Biochemist: The target is FliW, a flagellar assembly protein from Campylobacter. Its sequence is: MVNKDVYVVKGPILGFEDITKVEITPLDKFFVTMKSKQSNDEHKNTSFTLINPYILRPDYSFDVPTPYQVLLEIHDKSELRVYNMVMLNKTIEESGVNFLAPIVCNARNNLMAQIVLDPKDYVEYSQAEKISKFLGK

The starting minibinder has 64 residues: GKEDILFFQQSILEDEGDYLIVAIVLLYYEDGKLYAETPTFLFDKKTGELYLLRESPRKEIPQN

Here is the predicted structure of the unmutated complex.
């Protein structure tokens, strides 16, 4: 039986191209944790903090480039899950979100990729936007 | 030097109680080529301060 929280990395995570398998699980209301499932010493405890971007930015949108559509075996976009990398700071409000390098997961087949968006094509997004920017009063 | 830093990406390598050991990926262009570096830092959870632990050699990232 395949663990539904474990994903095979088809599009490498930048800086961690040797991680080929990850587990993505809820951390709390806003965040999820992505943990390396590699067993070597370099990555045995490696993890990433991710956020569902739509809770911050309901109109977040991007085209998945054709090579990634093939790598992820995308048939129906409703089966996709999108997460964005969080750069932790001392508080949630001061922590940053990278909207230019989304994590796209195909929940149907448990494949995932990090997709780097060209800033020239997505001028409204940046790599380190503070969460406080999107929080209401 | 480094021009047009595109972004950086943080990963948690170890949790040391009051501190995290983190890797921060720096992605940037130099002479029309895309490069990444992944230094590691000690991150103070209370203050948000980073202390450099290890530099990394840069790696060219293929484009397309």
């Amino acid at each position: 039986m395949v663990n539904k929280d474990v994903y095979v990395v088809k599009g490498p995570i930048l800086g961690f191209e040797d991680i080929t398998k990850v587990e993505i699980t809820p951390l709390d209301k806003f965040f999820v944790t992505m943990k390396s499932k590699q067993s070597n010493d370099e990555h045995k405890n490696t993890s990433f903090t991710l956020i569902n971007p739509y809770i911050l930015r309901p109109d977040y949108s991007f085209d998945v480039p054709t090579p990634y559509q093939v790598l992820l075996e995308i048939h129906d976009k409703s089966e996709l899950r999108v997460y964005n990398m969080v750069m932790l700071n001392k508080t949630i409000e001061e922590s940053g979100v990278n909207f230019l390098a989304p994590i796209v997961c195909n929940a149907r087949n448990n494949l995932m990729a990090q997709i780097v968006l060209d800033p020239k094509d997505y001028v409204e997004y940046s790599q380190a936007e503070k969460i406080s920017k999107f929080l209401g009063k | 030097g480094k021009e047009d830093i595109l972004f950086f990406q943080q990963s948690i390598l170890e949790d040391e109680g009051d501190y995290l050991i983190v890797a921060i990926v720096l992605l940037y262009y130099e002479d029309g080529k895309l490069y990444a570096e992944t230094p590691t830092f000690l991150f103070d959870k209370k203050t948000g301060e980073l202390y450099l632990l290890r530099e990394s050699p840069r790696k060219e990232i293929p484009q397309n």

Where does it sit?

Structural biologist: Its first strand lies along FliW's strands and neighboring loops, near target residues L14, F16, F48, M85 and M87. All structures and binding outcomes here come from computation, not experiment. Replacements always refer to the binder, and the partners they touch belong to FliW.

Biochemist: What does Q10S/L50Y do?

Structural biologist: Q10, in strand 1, touches M87 and hydrogen-bonds to the L88 backbone; L50, in strand 5, has no steady partner. The design ties with the start in silico, so the start stays. S10 bonds to the V86 backbone instead, while Y50 takes up M87 and the L88 backbone, possibly an even trade.

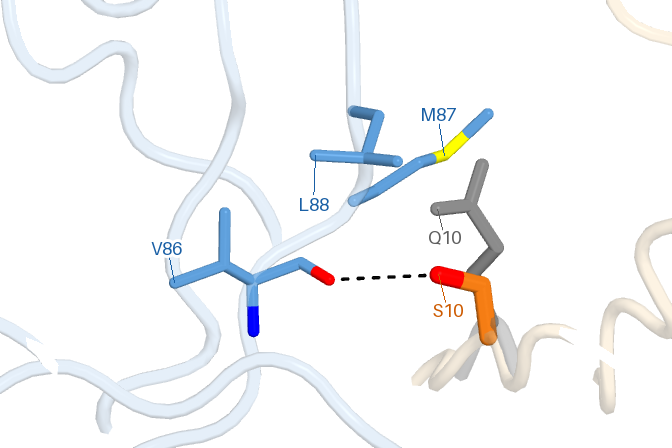
Q10S beside target V86, M87 and L88, with the old side chain gray, the new one orange and target residues blue. Only one of the repeated predictions is pictured each time, with dashes for its possible hydrogen bonds; some don't hold up in repeat predictions, and the text doesn't count them.

Biochemist: And L6F/F8Y?

Structural biologist: In strand 1, L6 grazes P119 and Q127, and F8 rests on M87. The prediction hardly moves, and neither replacement is kept. Both new residues bond to Q127 through the backbone, apparently adding little.

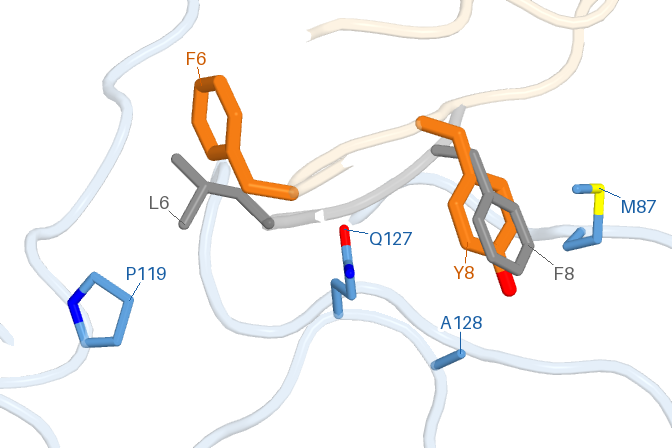
L6F/F8Y with target M87, P119 and Q127.

Biochemist: What about Q9N/L50Y?

Structural biologist: Q9 touches M85 and hydrogen-bonds to Q114 and the L14 backbone; L50 lacks a stable contact. This design far outperforms the start in silico and becomes the current lead. N9 keeps those partners and Y50 again engages M87 and L88, though binder K59 loses its salt bridge to E17. The shorter amide may fit more snugly, but neither replacement appears alone.

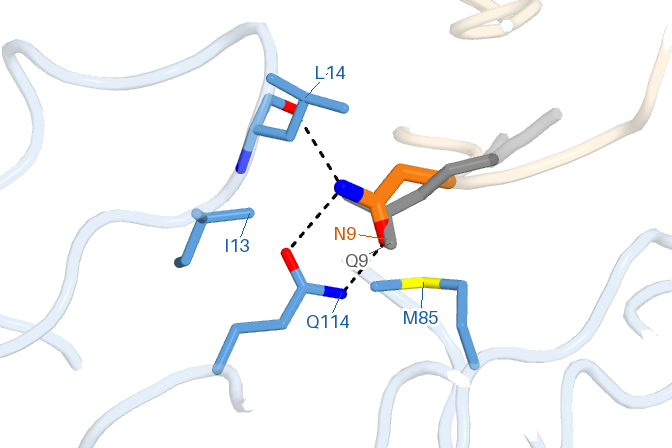
Q9N among target I13, L14, M85 and Q114.

Biochemist: How does F7H/N9R fare?

Structural biologist: F7 now lies against M85, V86, M87, N98 and A128, while N9 links L14 and Q114. In silico, the pair falls far below the current lead. No reliable pose emerges, so poorer nonpolar packing and a crowded arginine are only guesses.

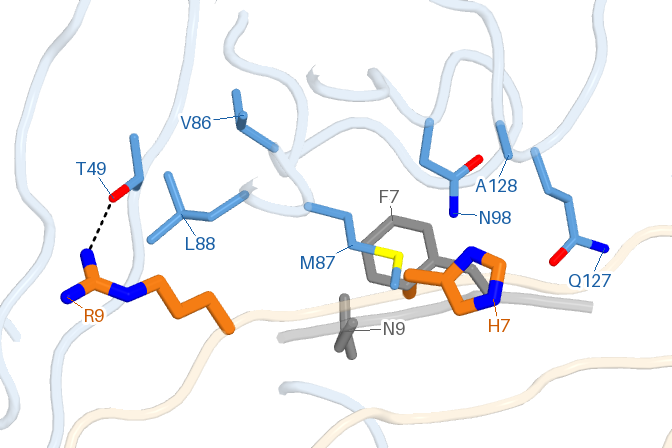
F7H/N9R with target V86, M87, N98 and Q127.

Biochemist: And Q10L/S11H?

Structural biologist: Q10 contacts M87 and the L88 backbone; S11 sits against F16 and F48. This design underperforms heavily in silico, and its placement is uncertain. Leucine has no side-chain hydrogen bond to offer, and histidine may be too large beside those rings.

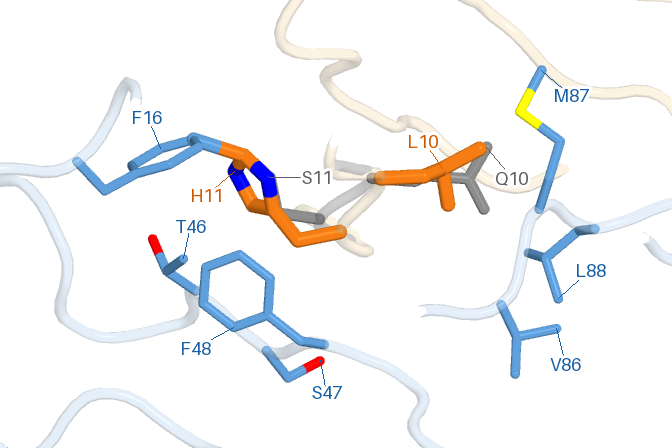
Q10L/S11H near target F16, F48, M87 and L88.

Biochemist: What happens with L6V/I12F?

Structural biologist: L6 touches Q127; I12 pairs backbone to backbone with S47 and leans on L88. The computed result is far below the current lead. V6 and F12 retain those contacts, leaving the drop unexplained.

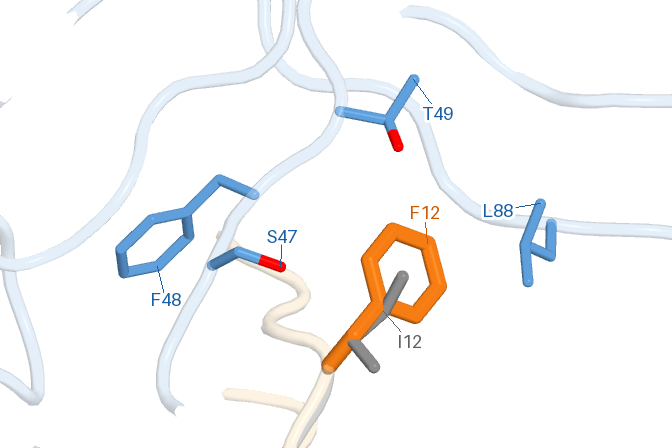
I12F beside target S47, F48, T49 and L88.

Biochemist: And N9Y alone?

Structural biologist: N9 meets L14, M85 and Q114. Tyrosine underperforms by a wide margin in silico. It keeps those partners and adds I13 and F48, but binder I12 loses L88 and binder V25 loses L14. The ring probably displaces its neighbors, so extra contacts need not mean a better fit.

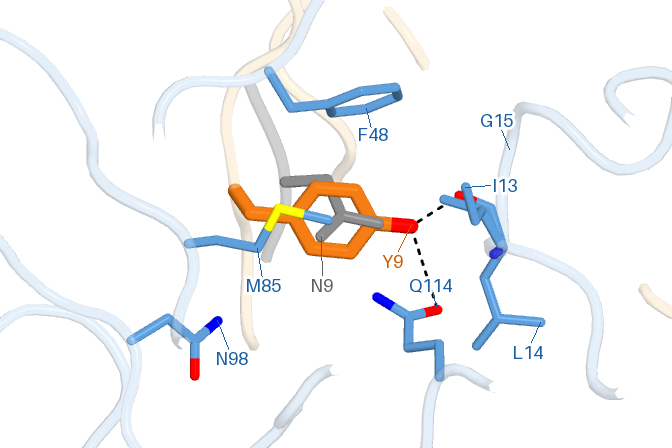
N9Y among target I13, L14, F48, M85 and Q114.

Biochemist: What about F7Y/L27A?

Structural biologist: F7 covers the patch around M85 and M87, and L27, in strand 2, touches L14. The design underperforms the current lead in silico. Y7 moves to L14, L100 and V116, bonding to the L117 backbone, while A27 scarcely reaches L14. Either the relocation or the lost packing could be responsible.

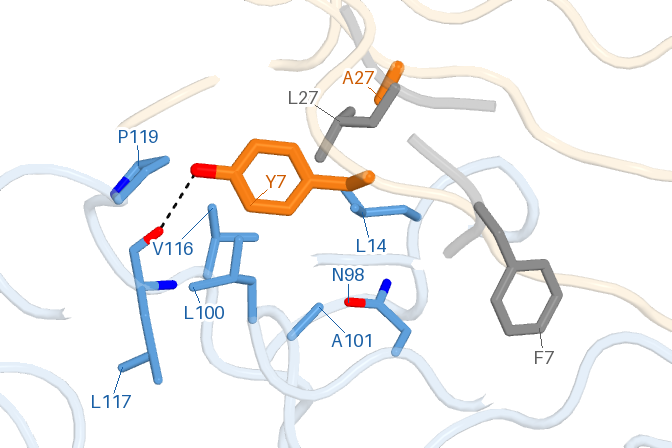
F7Y/L27A near target L14, L100, V116 and L117, with the old binder overlaid on the new pose.

Biochemist: How about A23E/T47D?

Structural biologist: A23, in strand 2, brushes F16; T47, in a loop, brushes K90. Together the replacements greatly underperform in silico. E23 presses on F16 and hydrogen-bonds to H43, while D47 remains marginal. A charge against an aromatic face may cost more than the bond returns.

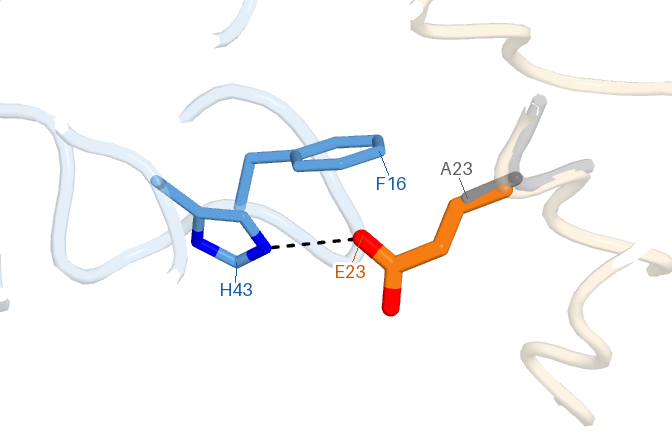
A23E with target F16 and H43.

Biochemist: And F7Y by itself?

Structural biologist: F7 starts on that same methionine patch. The design underperforms in silico, with Y7 only skimming N98 and Q127. The added hydroxyl seems poorly suited to this largely nonpolar surface.

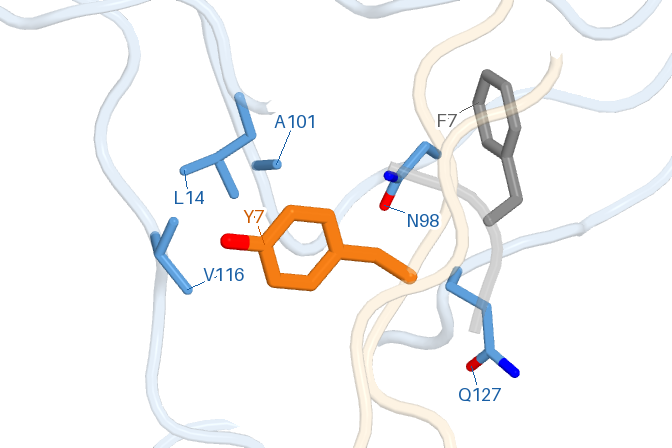
F7Y near target N98 and Q127, with the old binder overlaid on the new pose.

Biochemist: What does L6R do?

Structural biologist: L6 rests on Q127. Arginine outperforms it in silico, making this design the current lead. R6 still touches Q127, and binder A23 settles against F16. A long polar side chain may suit this spot, though the contacts explain little.

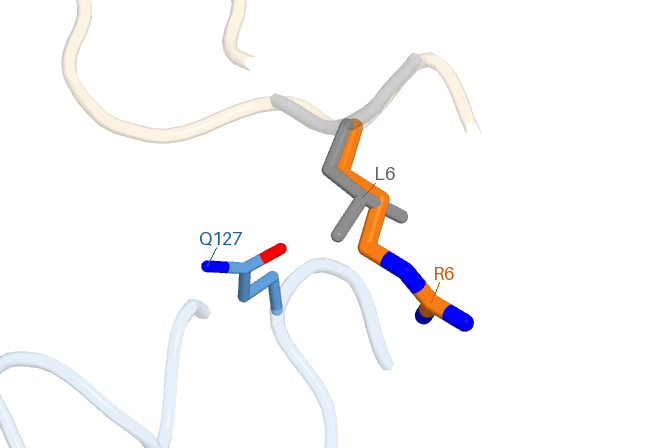
L6R beside target Q127.

Biochemist: And F8N/Q10D?

Structural biologist: F8 now contacts L14, A101, Q114 and V116, with a backbone bond to N98; Q10 engages L88. In silico, the design underperforms severely. N8 shifts to M87 and Q127, D10 keeps L88, and binder F7 leaves both methionines. Losing a nonpolar side chain at position 8 may unseat the strand, although the new charge could contribute.

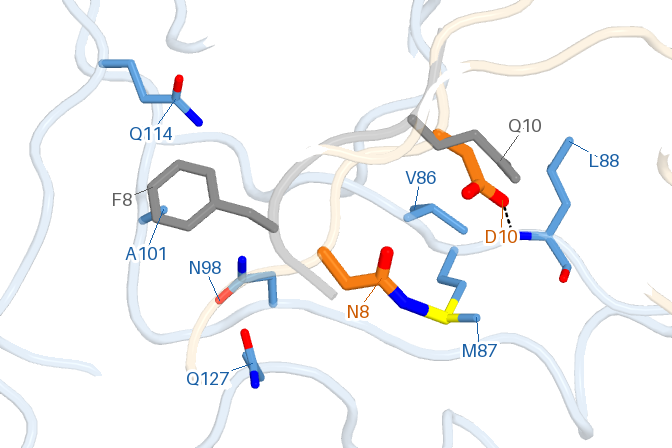
F8N/Q10D with target M87, L88, N98 and Q127.

Biochemist: What about F7W/Q10S?

Structural biologist: F7 occupies the methionine patch, and Q10 bonds to the L88 backbone. The design is about level in silico, so the current lead stands. W7 extends onto G96 and V97, while S10 touches M87 without that bond. A gain and a loss may cancel.

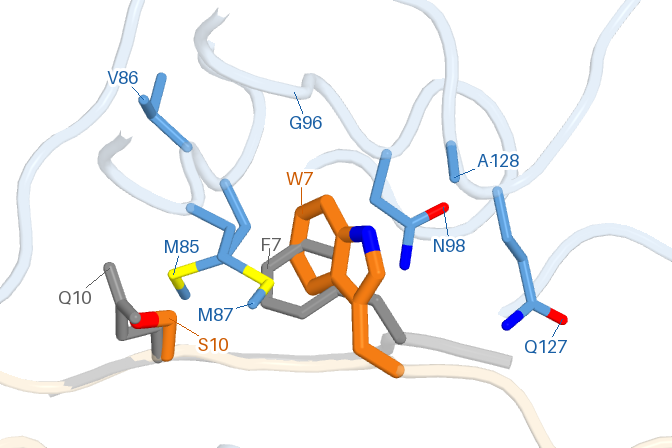
F7W/Q10S near target M85, M87, G96 and N98.

Biochemist: And K45S?

Structural biologist: K45, in a loop, hardly reaches K90. The prediction is essentially unchanged, and the replacement is dropped. S45 is equally peripheral, which probably explains it.

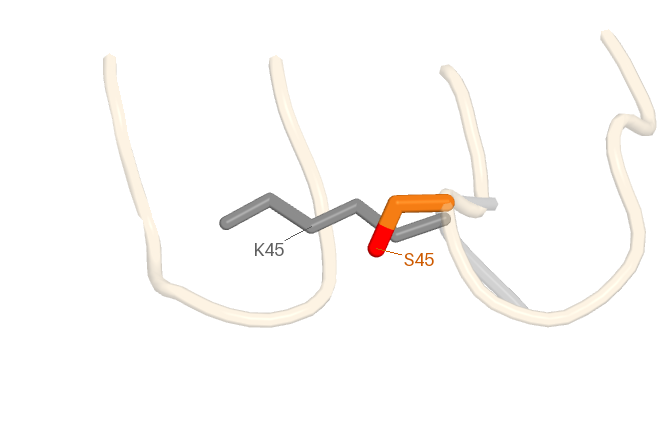
K45S, with no target residue close enough to draw.

Biochemist: How does F8I/S11A fare?

Structural biologist: F8 spans L14, A101, Q114 and V116; S11 faces F16 and F48. This design outperforms the current lead in silico and takes its place. I8 keeps L14 and the backbone bond to N98, and A11 keeps both rings. Binder R6 now reaches P119 and bonds to the L100 and L117 backbones. Alanine may suit the aromatic surroundings, or isoleucine may let the strand settle; their effects cannot be separated.

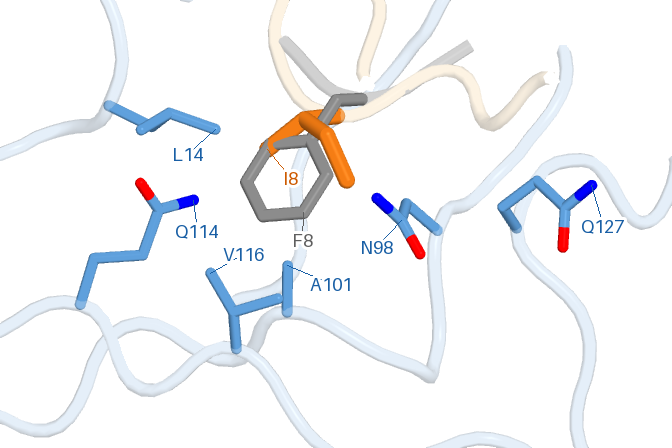
F8I among target L14, N98, A101 and V116.

Biochemist: And L13A/K59I?

Structural biologist: L13, in strand 1, grazes N45 and T46; K59, in a loop, grazes E17. The pair underperforms in silico. Both new residues remain marginal, and binder V25 loses G15, but the contacts offer no clear cause.

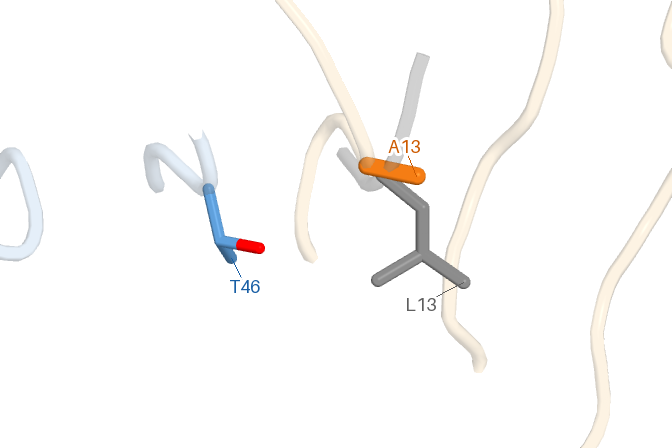
L13A beside target T46.

Biochemist: Which design is best overall?

Structural biologist: The one carrying L6R/F8I/Q9N/S11A/L50Y, which far outperforms the start in silico and has a confidently predicted interface: GKEDIRFINQAILEDEGDYLIVAIVLLYYEDGKLYAETPTFLFDKKTGEYYLLRESPRKEIPQN

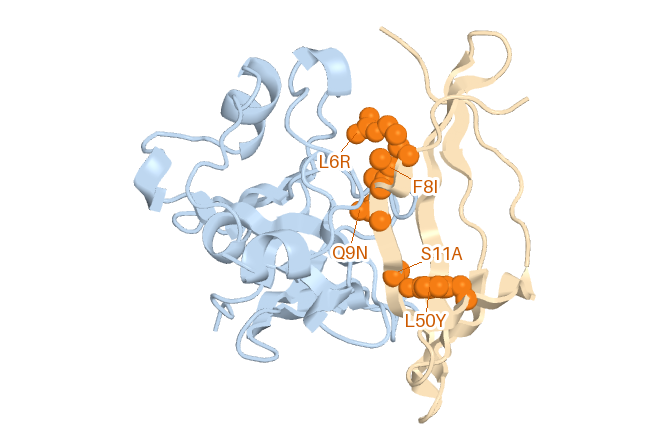
The whole complex, with FliW pale blue, the binder pale orange and side chains that differ from the start as orange spheres.

Biochemist: So what does FliW want from a binder?

Structural biologist: The predictions favor an interface carried by binder positions 6 to 12, with backbone bonds to target N98 and S47. They favor arginine at 6 reaching loop backbone, phenylalanine or perhaps tryptophan at 7 on the methionines, and a nonpolar residue at 8 against L14. Position 9 does best with a short amide, 10 with a hydrogen-bonding side chain, 11 with something small, and 12 with isoleucine. Binder V25, F43 and Y50 support the strand by covering the target loops around L14 and L88.

The predictions disfavor tyrosine at 7 or 9. Less certainly, because those replacements come in pairs, they also argue against bulk at 11 or 12, a small polar residue at 8, and charges at 9, 10 or 23.